User: How does a small protein grip a surface where charged side chains sit right beside greasy ones? That is the problem at this site on methionine--tRNA ligase, where lysines, an arginine and acidic residues mingle with leucines and methionines. The binder is an 81-residue minibinder.

Target sequence, possibly one domain of the enzyme: MKYAPIKPEITFDDFAKVDIRVGKIVEVSEVAKSDKLMKLTVDFGDHTRSILAGIKQERDDPKEIEGKQALFVVNLPERKMAGEVSQGMLFDIGYEDKLQPCLACPENEMPNGARAG

Starting binder: GIELTDENLRAIDDDEDIAKAFVRAGVPVIDPETGRFDPDATRAELRRRGISPALVARLIAALLFLFASGYPLDPEEVLNQ

Co-folded model of the target and the binder:
């Protein structure tokens, strides 16, 4: 197994700018113009977001993650991809290292919207 | 290959389309040895082609977001459409 190199050193100020939250994946739906992206509807407690993730081909049934909590970056600018708008970024494990990906999940169920870090 | 200009690149408003345009124009995006996004190679080629530094930075940021979202770009697939 050869992992990605460790990224260059950052300041604590850089890290402190990143807002990571627990979200519950309440729906996983198709993106019509993509065979690679799925749209996640994610509940953060006081609001919901649409977040695109490249999980379509990783699982036999991507909808199996409905109901699970995971970690998301929530303070990135919105981006358009595959004709849809993404309002955050799934904080997953394994994709960059070409592993079978999995969600980064809280150890126990937490309130939706709880901040990590 | 396909000519990339500041004007043509500013017109693209979808991150997937940016990635595909780079592949089709022969701009390196994915390092074939690691399978990962190589932003230094992408930046260097865009600058060699005369794309303005501010636009290069914006395009690199767009691709960083796309790939952090887990988008699996396959350059061979793009070229074979």
């Amino acid at each position: 197994m050869k992992y990605a190199p460790i990224k260059p050193e950052i300041t604590f100020d850089d890290f402190a700018k990143v807002d990571i939250r627990v979200g519950k994946i309440v729906e996983v739906s198709e993106v019509a113009k993509s065979d690679k992206l799925m749209k996640l509807t994610v509940d953060f407690g006081d609001h919901t977001r649409s977040i695109l993730a490249g999980i379509k081909q990783e699982r036999d049934d991507p909808k199996e993650i409905e109901g699970k909590q995971a970690l998301f970056v929530v303070n990135l600018p919105e981006r358009k991809m595959a004709g849809e708008v993404s309002q955050g970024m799934l904080f997953d494990i394994g994709y960059e290292d070409k592993l079978q990906p999995c969600l980064a999940c809280p150890e126990n169920e937490m309130p939706n919207g709880a901040r990590a870090g | 290959g396909i000519e990339l200009t500041d004007e043509n690149l500013r017109a693209i408003d979808d991150d997937e389309d940016i990635a595909k345009a780079f592949v089709r124009a022969g701009v390196p995006v994915i390092d074939p040895e690691t399978g990962r996004f190589d932003p230094d190679a992408t930046r260097a080629e865009l600058r060699r082609r005369g794309i303005s530094p501010a636009l290069v930075a914006r395009l690199i940021a767009a691709l960083l977001f796309l790939f952090a979202s887990g988008y699996p770009l396959d350059p061979e697939e793009v070229l074979n459409q």

Advisor: Polar groups need partners to replace the water they shed, while nonpolar groups need a close fit. Every structure and outcome here is computed by a model, and none is measured.

User: The first trial changes binder G to M at position 35 and G to V at position 70, both in loops. G35's backbone hydrogen-bonds to target K98, and G70 grazes target G54 and Y95. Does binding drop?

Advisor: Yes, it is predicted to drop, so the start remains the running best. V70 rests against target K36 and L37, but M35 finds no stable partner, and binder R36 loses its salt bridge to target D97. Either loop may need glycine's flexibility.

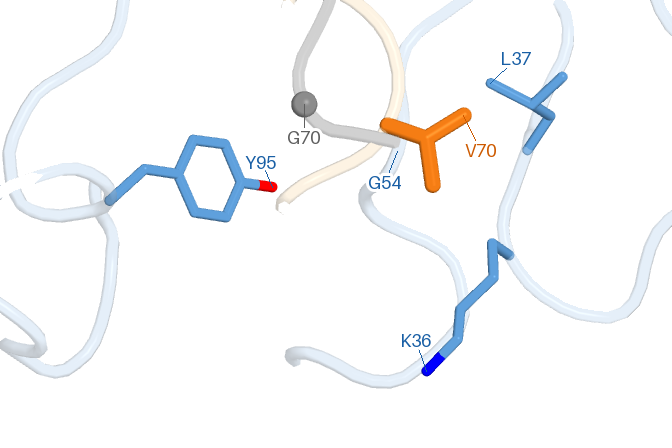
G to V at binder position 70 near target K36, L37, G54 and Y95, with the old side chain gray, the new one orange and the target blue. Only one of the repeated predictions is pictured each time, with dashes for its possible hydrogen bonds; the text goes by what most predictions agree on, which may be fewer bonds.

User: Next come D to E at position 15 and E to D at position 77. D15, in the second helix, salt-bridges target R79, touches M81 and bonds backbone to backbone with K80. E77, in the fifth, leans on target K36. Could these weaken the interaction?

Advisor: Yes, the model suggests they do. E15 keeps its R79 and K80 links but leaves M81, and D77 salt-bridges target K36, while binder R36 loses target D97. Charges are unchanged, so side-chain length probably matters at one position or both.

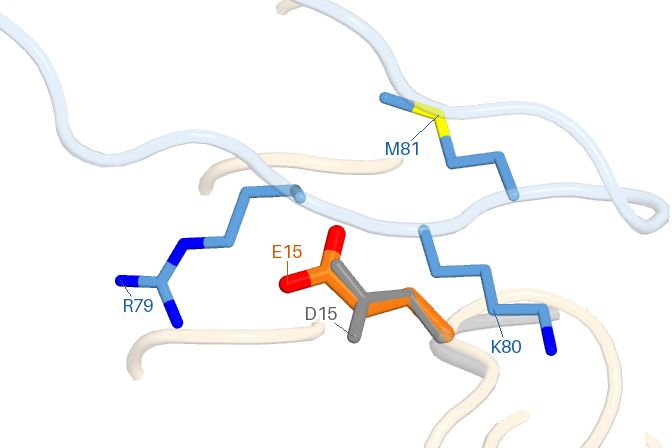
D to E at binder position 15, beside target R79, K80 and M81.

User: In the fourth helix, A62 only brushes target R79. Is the binder worse with A to V at position 62?

Advisor: Yes, it is expected to bind worse. Valine still just brushes R79, and binder E16 slips off target A82. Branched valine suits helices less well than alanine, which may explain the cost.

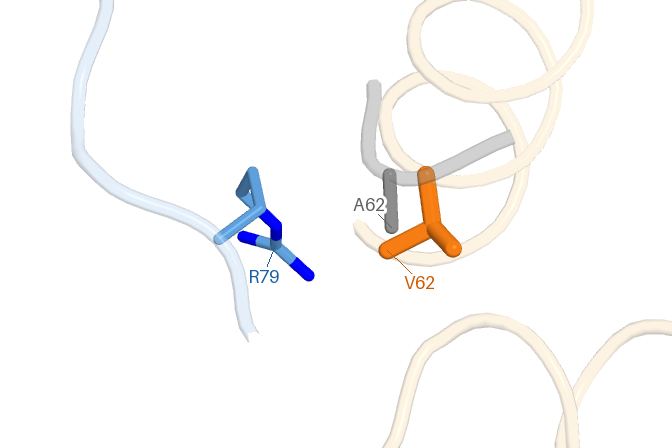
A to V at binder position 62, near target R79.

User: Consider D to E at position 13 with A to N at position 68. Loop residue D13 salt-bridges target K80, and helical A68 lies against target M89. How does the favourability of binding respond?

Advisor: It is essentially unaffected in the prediction, and neither substitution is kept. E13 hardly reaches K80, while N68 stays against M89. That salt bridge seems dispensable, unless the changes offset each other.

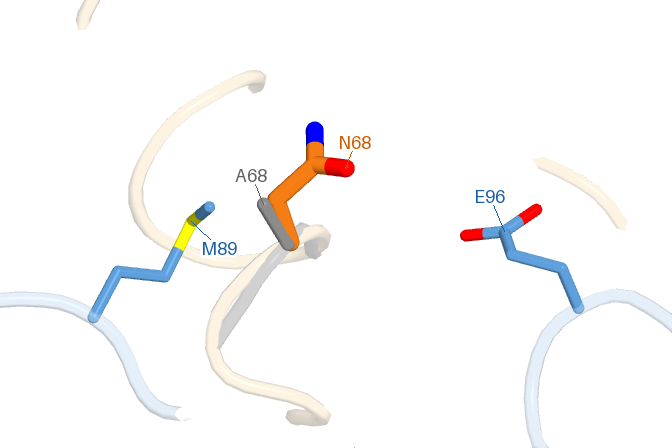
A to N at binder position 68, with target M89 and E96.

User: Binder loop residue R36 touches target A4 and salt-bridges D97. Is R to G at position 36 a gain, a loss or neutral?

Advisor: Neutral, as modelled, and arginine stays. Glycine gives up both contacts and merely skims target K98, suggesting that the arginine contributes little here. Exposed salt bridges often barely repay the cost of displacing water.

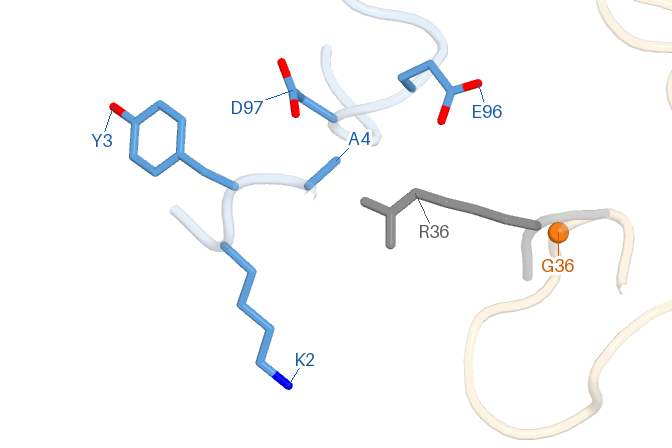
R to G at binder position 36, with target K2, Y3, A4, E96 and D97.

User: D14, in a loop, nestles against target K80 and M81 and hydrogen-bonds to the backbone of A82 and G83. With D to N at position 14, does binding drop?

Advisor: Yes, a drop is predicted, and the model cannot place the binder reliably. A carboxylate can accept hydrogen bonds from backbone NH groups through both oxygens. Asparagine swaps one for a donor and removes the charge, plausibly spoiling this anchor.

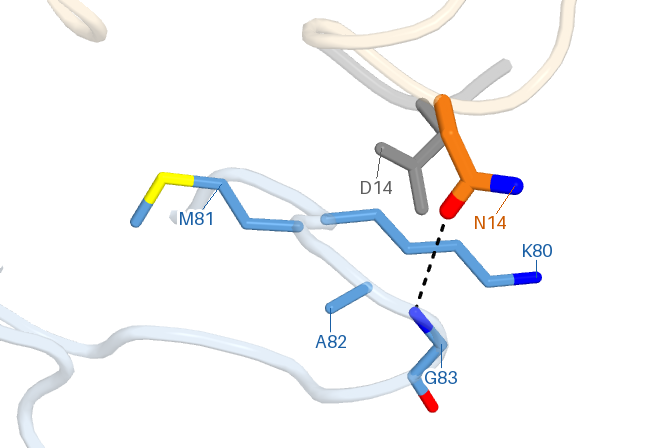
D to N at binder position 14, with target K80, M81, A82 and G83.

User: Loop residue P72 sits against target K36. Could P to T at position 72 weaken the interaction?

Advisor: Unlikely; it should strengthen it, by the prediction, and this becomes the running best. T72 hydrogen-bonds to target K36 through backbone and side chain, and touches Y95. Threonine brings a hydroxyl and a backbone NH that proline lacks, which probably helps. Binder R36 loses target D97 here too, so that bridge looks optional.

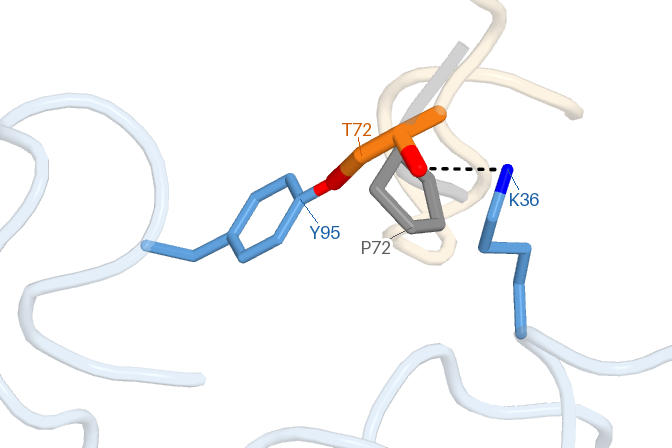
P to T at binder position 72, beside target K36 and Y95.

User: E16, in the second helix, now only grazes target K33, M81 and A82. Is the binder worse after E to M at position 16?

Advisor: No, it is predicted to bind better, and M16 joins T72 in the running best. Methionine settles onto target A82, whose methyl group likely suits a nonpolar neighbour better than a carboxylate.

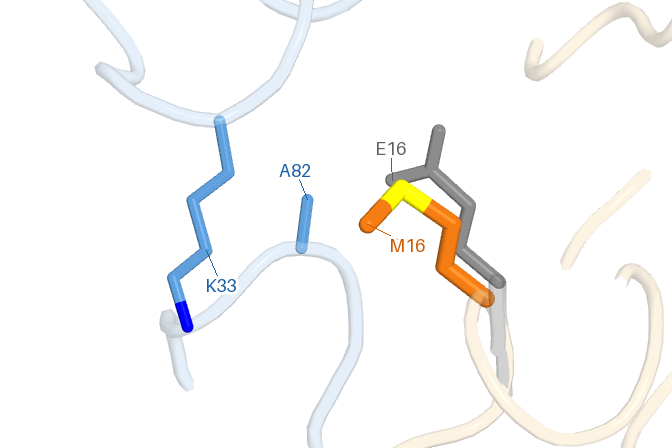
E to M at binder position 16, near target K33 and A82.

User: D15 still holds its salt bridge to target R79 and its backbone bond to K80. How does D to W at position 15 affect the favourability of binding?

Advisor: It falls sharply in the model. Tryptophan keeps the backbone bond and lies against R79 and M81, but the salt bridge is gone. Added surface apparently cannot replace a compact acid beside this arginine.

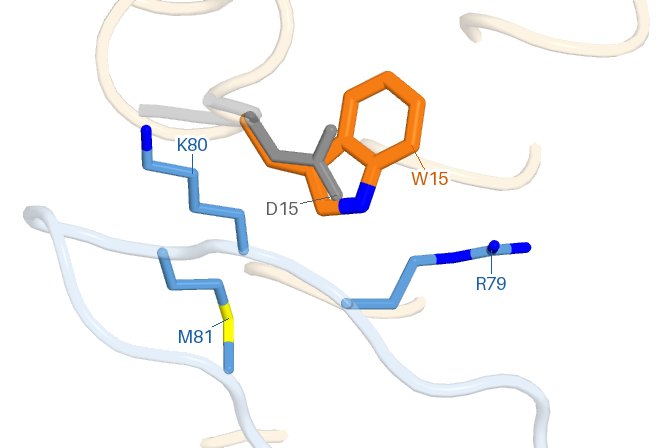
D to W at binder position 15, with target R79, K80 and M81.

User: Now take G to S at position 70 and Y to L at position 71. G70 lightly touches target K36, L37, G54 and Y95, and its loop neighbour Y71 rests on L37. Gain, loss or neutral?

Advisor: A predicted loss. S70 makes only glancing contact with target G54, E58 and D92, while L71 meets K36 and L37. The contacts offer no clear cause; losing either glycine's freedom or tyrosine's ring could be responsible.

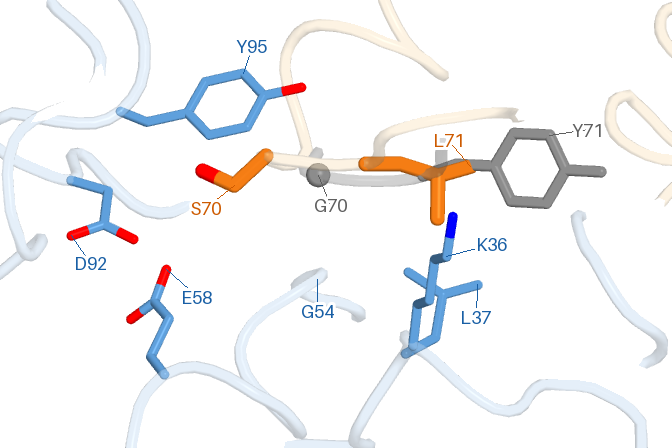
Y to L at binder position 71 and G to S at 70, with target K36, L37, G54, E58, D92 and Y95.

User: Another trial pairs F to L at position 65 with G to S at position 70. F65, in the fourth helix, lies against target L76, R79, M81 and G88, and G70 has those same light contacts. Does binding drop?

Advisor: Yes, steeply, according to the model, and the binder shifts position. L65 now meets target L37, L52, A53 and M81 and bonds to the backbone of G54, which binder S69 releases. S70 just skims target E96. Leucine may underfill the ring's space, though serine could share the blame.

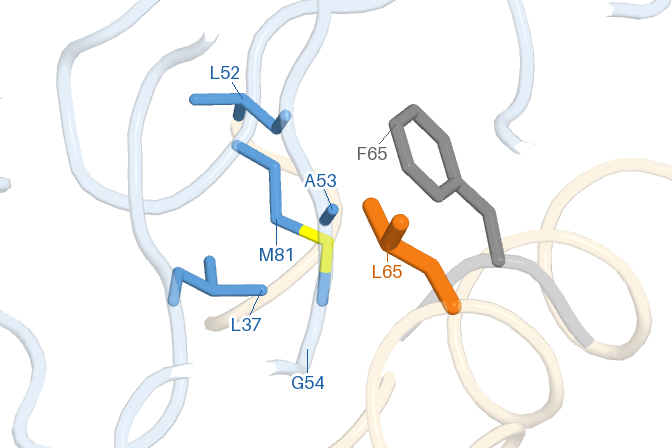
F to L at binder position 65, with the old binder laid onto the new pose, near target L37, L52, A53, G54 and M81.

User: Starting again from F65 and those contacts, could F to Y at position 65 weaken the interaction?

Advisor: Unlikely; predicted binding stays similar, and phenylalanine is retained. Tyrosine keeps target L76, R79 and M81, touches M89 and hydrogen-bonds to the backbone of P77. The ring seems to do the work, with the new bond perhaps just paying for burying a hydroxyl.

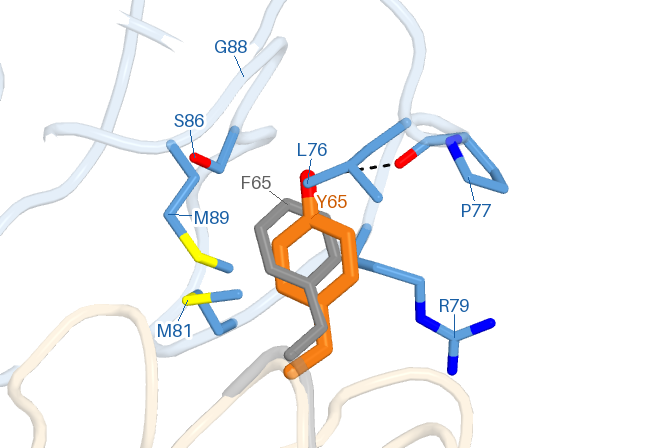
F to Y at binder position 65, with target L76, P77, R79, M81, S86, G88 and M89.

User: T72 hydrogen-bonds to target K36. Is the binder worse after T to S at position 72?

Advisor: Yes, it is expected to bind far worse. Serine loses that bond and makes a backbone hydrogen bond to target Y95. Both residues have a hydroxyl, so threonine's methyl branch may be what orients it or steadies the loop.

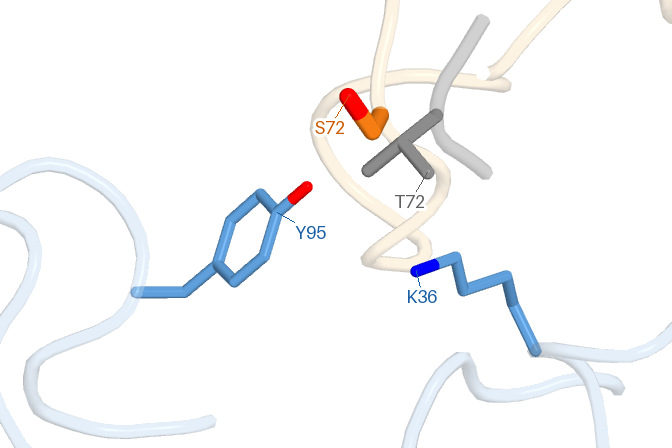
T to S at binder position 72, beside target K36 and Y95.

User: What about M to L at position 16 with A to E at position 61? M16 rests on target A82, and A61, in the fourth helix, has no lasting target contact. How is the favourability of binding affected?

Advisor: It goes up in the prediction, and both substitutions enter the running best. L16 stays on A82, and E61 just reaches target R79. Binder F65 and A68 pick up target P77 and M89, respectively, although T72 loses a hydrogen bond to target K36. Leucine may fit more snugly, or glutamate may feel the arginine's charge; their shares cannot be separated.

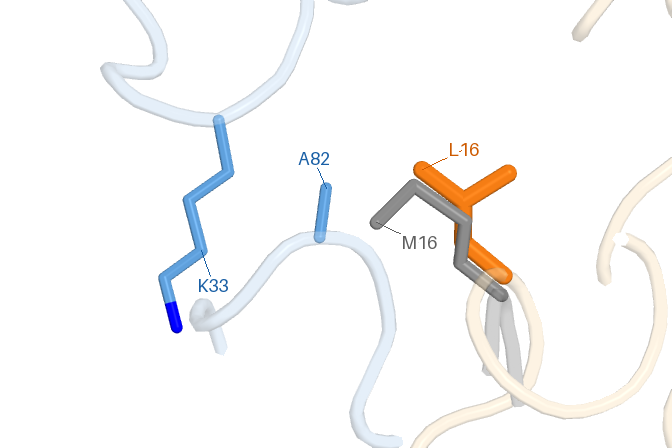
M to L at binder position 16, near target K33 and A82.

User: A68 lies against target M89. Is A to E at position 68 a gain, a loss or neutral?

Advisor: A loss, as computed. E68 still touches M89, while binder T34 loses its backbone bond to target K98. Uncharged asparagine seemed tolerated in a paired change, so the likely trouble is a charge against methionine.

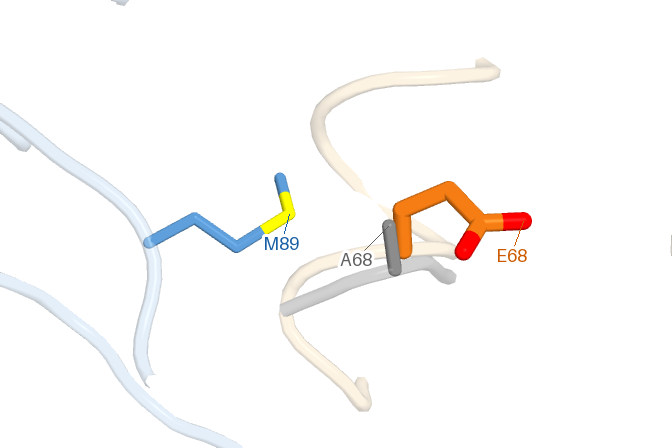
A to E at binder position 68, beside target M89.

User: Next are R to Q at position 36 and L to E at position 66. Binder R36 now salt-bridges and hydrogen-bonds target E96, close to like-charged K98. L66, in the fourth helix, touches target M81. Does binding drop?

Advisor: Yes, the predicted drop is large. Q36 scarcely reaches E96 and K98, and E66 remains against M81. Removing the arginine was harmless in an earlier design, so a carboxylate on nonpolar M81 is the likelier cause, though it is not isolated.

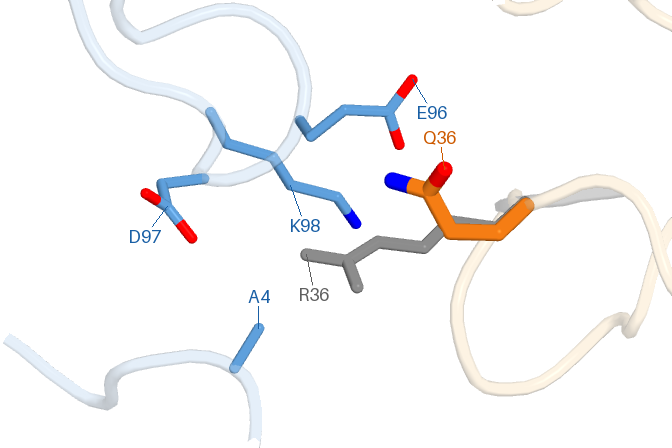
R to Q at binder position 36, with target A4, E96, D97 and K98.

User: Take D to P at position 14 with F to L at position 65. D14 grips the target from K80 to G83, and F65 contacts target L76, P77, R79 and M89. Could these weaken the interaction?

Advisor: Yes, the model expects severe weakening and finds no trustworthy binding arrangement. Proline cannot supply aspartate's side-chain hydrogen bonds, and leucine lacks the broad ring. Either could matter, or both.

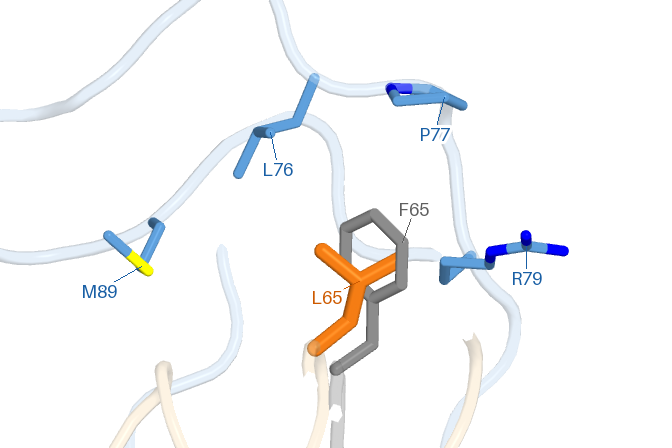
F to L at binder position 65, with target L76, P77, R79 and M89.

User: L16 sits on target A82. Is the binder worse after L to Q at position 16?

Advisor: Yes, it is predicted to bind worse. Glutamine keeps A82 and adds a hydrogen bond to target K33's backbone, but binder Y71 and T72 lose contacts with target K36. Considering glutamate, methionine, leucine and glutamine together, nonpolar character seems to count most here.

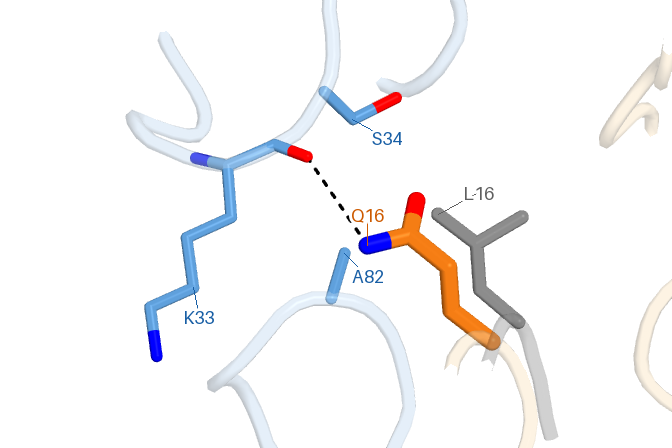
L to Q at binder position 16, with target K33, S34 and A82.

User: S69, in the fourth helix, touches target M81 and bonds backbone to backbone with G54. How does S to L at position 69 affect the favourability of binding?

Advisor: It goes down sharply in the prediction. Leucine keeps the G54 bond and touches target L52, M81 and M89, but binder L66 loses M81. The larger side chain may crowd a close-fitting spot despite its extra contacts.

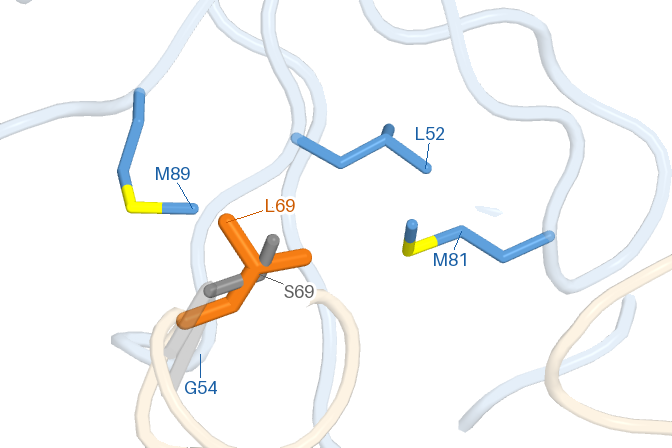
S to L at binder position 69, with target L52, G54, M81 and M89.

User: Which design comes out best overall?

Advisor: The one carrying E to L at position 16, A to E at position 61 and P to T at position 72. It is predicted to bind far better than the start, with a confidently modelled interface in which T72 hydrogen-bonds to target Y95 and, through its backbone, to K36.

Final binder: GIELTDENLRAIDDDLDIAKAFVRAGVPVIDPETGRFDPDATRAELRRRGISPALVARLIEALLFLFASGYTLDPEEVLNQ

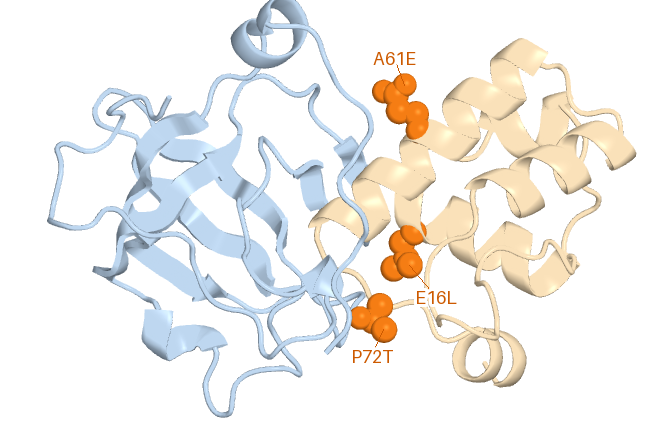
The whole final complex, with the target pale blue, the binder pale orange and side chains that differ from the start as orange spheres.

User: So what does this target want from a binder?

Advisor: The predictions favor aspartate at binder position 14, facing the backbone of target A82 and G83, and at 15, paired with target R79. Beside them, position 16 does best with a nonpolar side chain on target A82.

Along the fourth helix, they favor a small serine at 69 near target G54 and threonine at 72 in the following loop. Paired substitutions point less firmly to an aromatic ring at 65, leucine at 66 on target M81, and keeping G70 and Y71. E61 accompanies a predicted gain without being isolated, while the salt bridges from binder positions 13 and 36 look less important.

The predictions argue against acids pressed onto the target's methionines, extra bulk at binder positions 15, 62 or 69, and assuming that lookalikes are interchangeable, whether asparagine for D14 or serine for T72.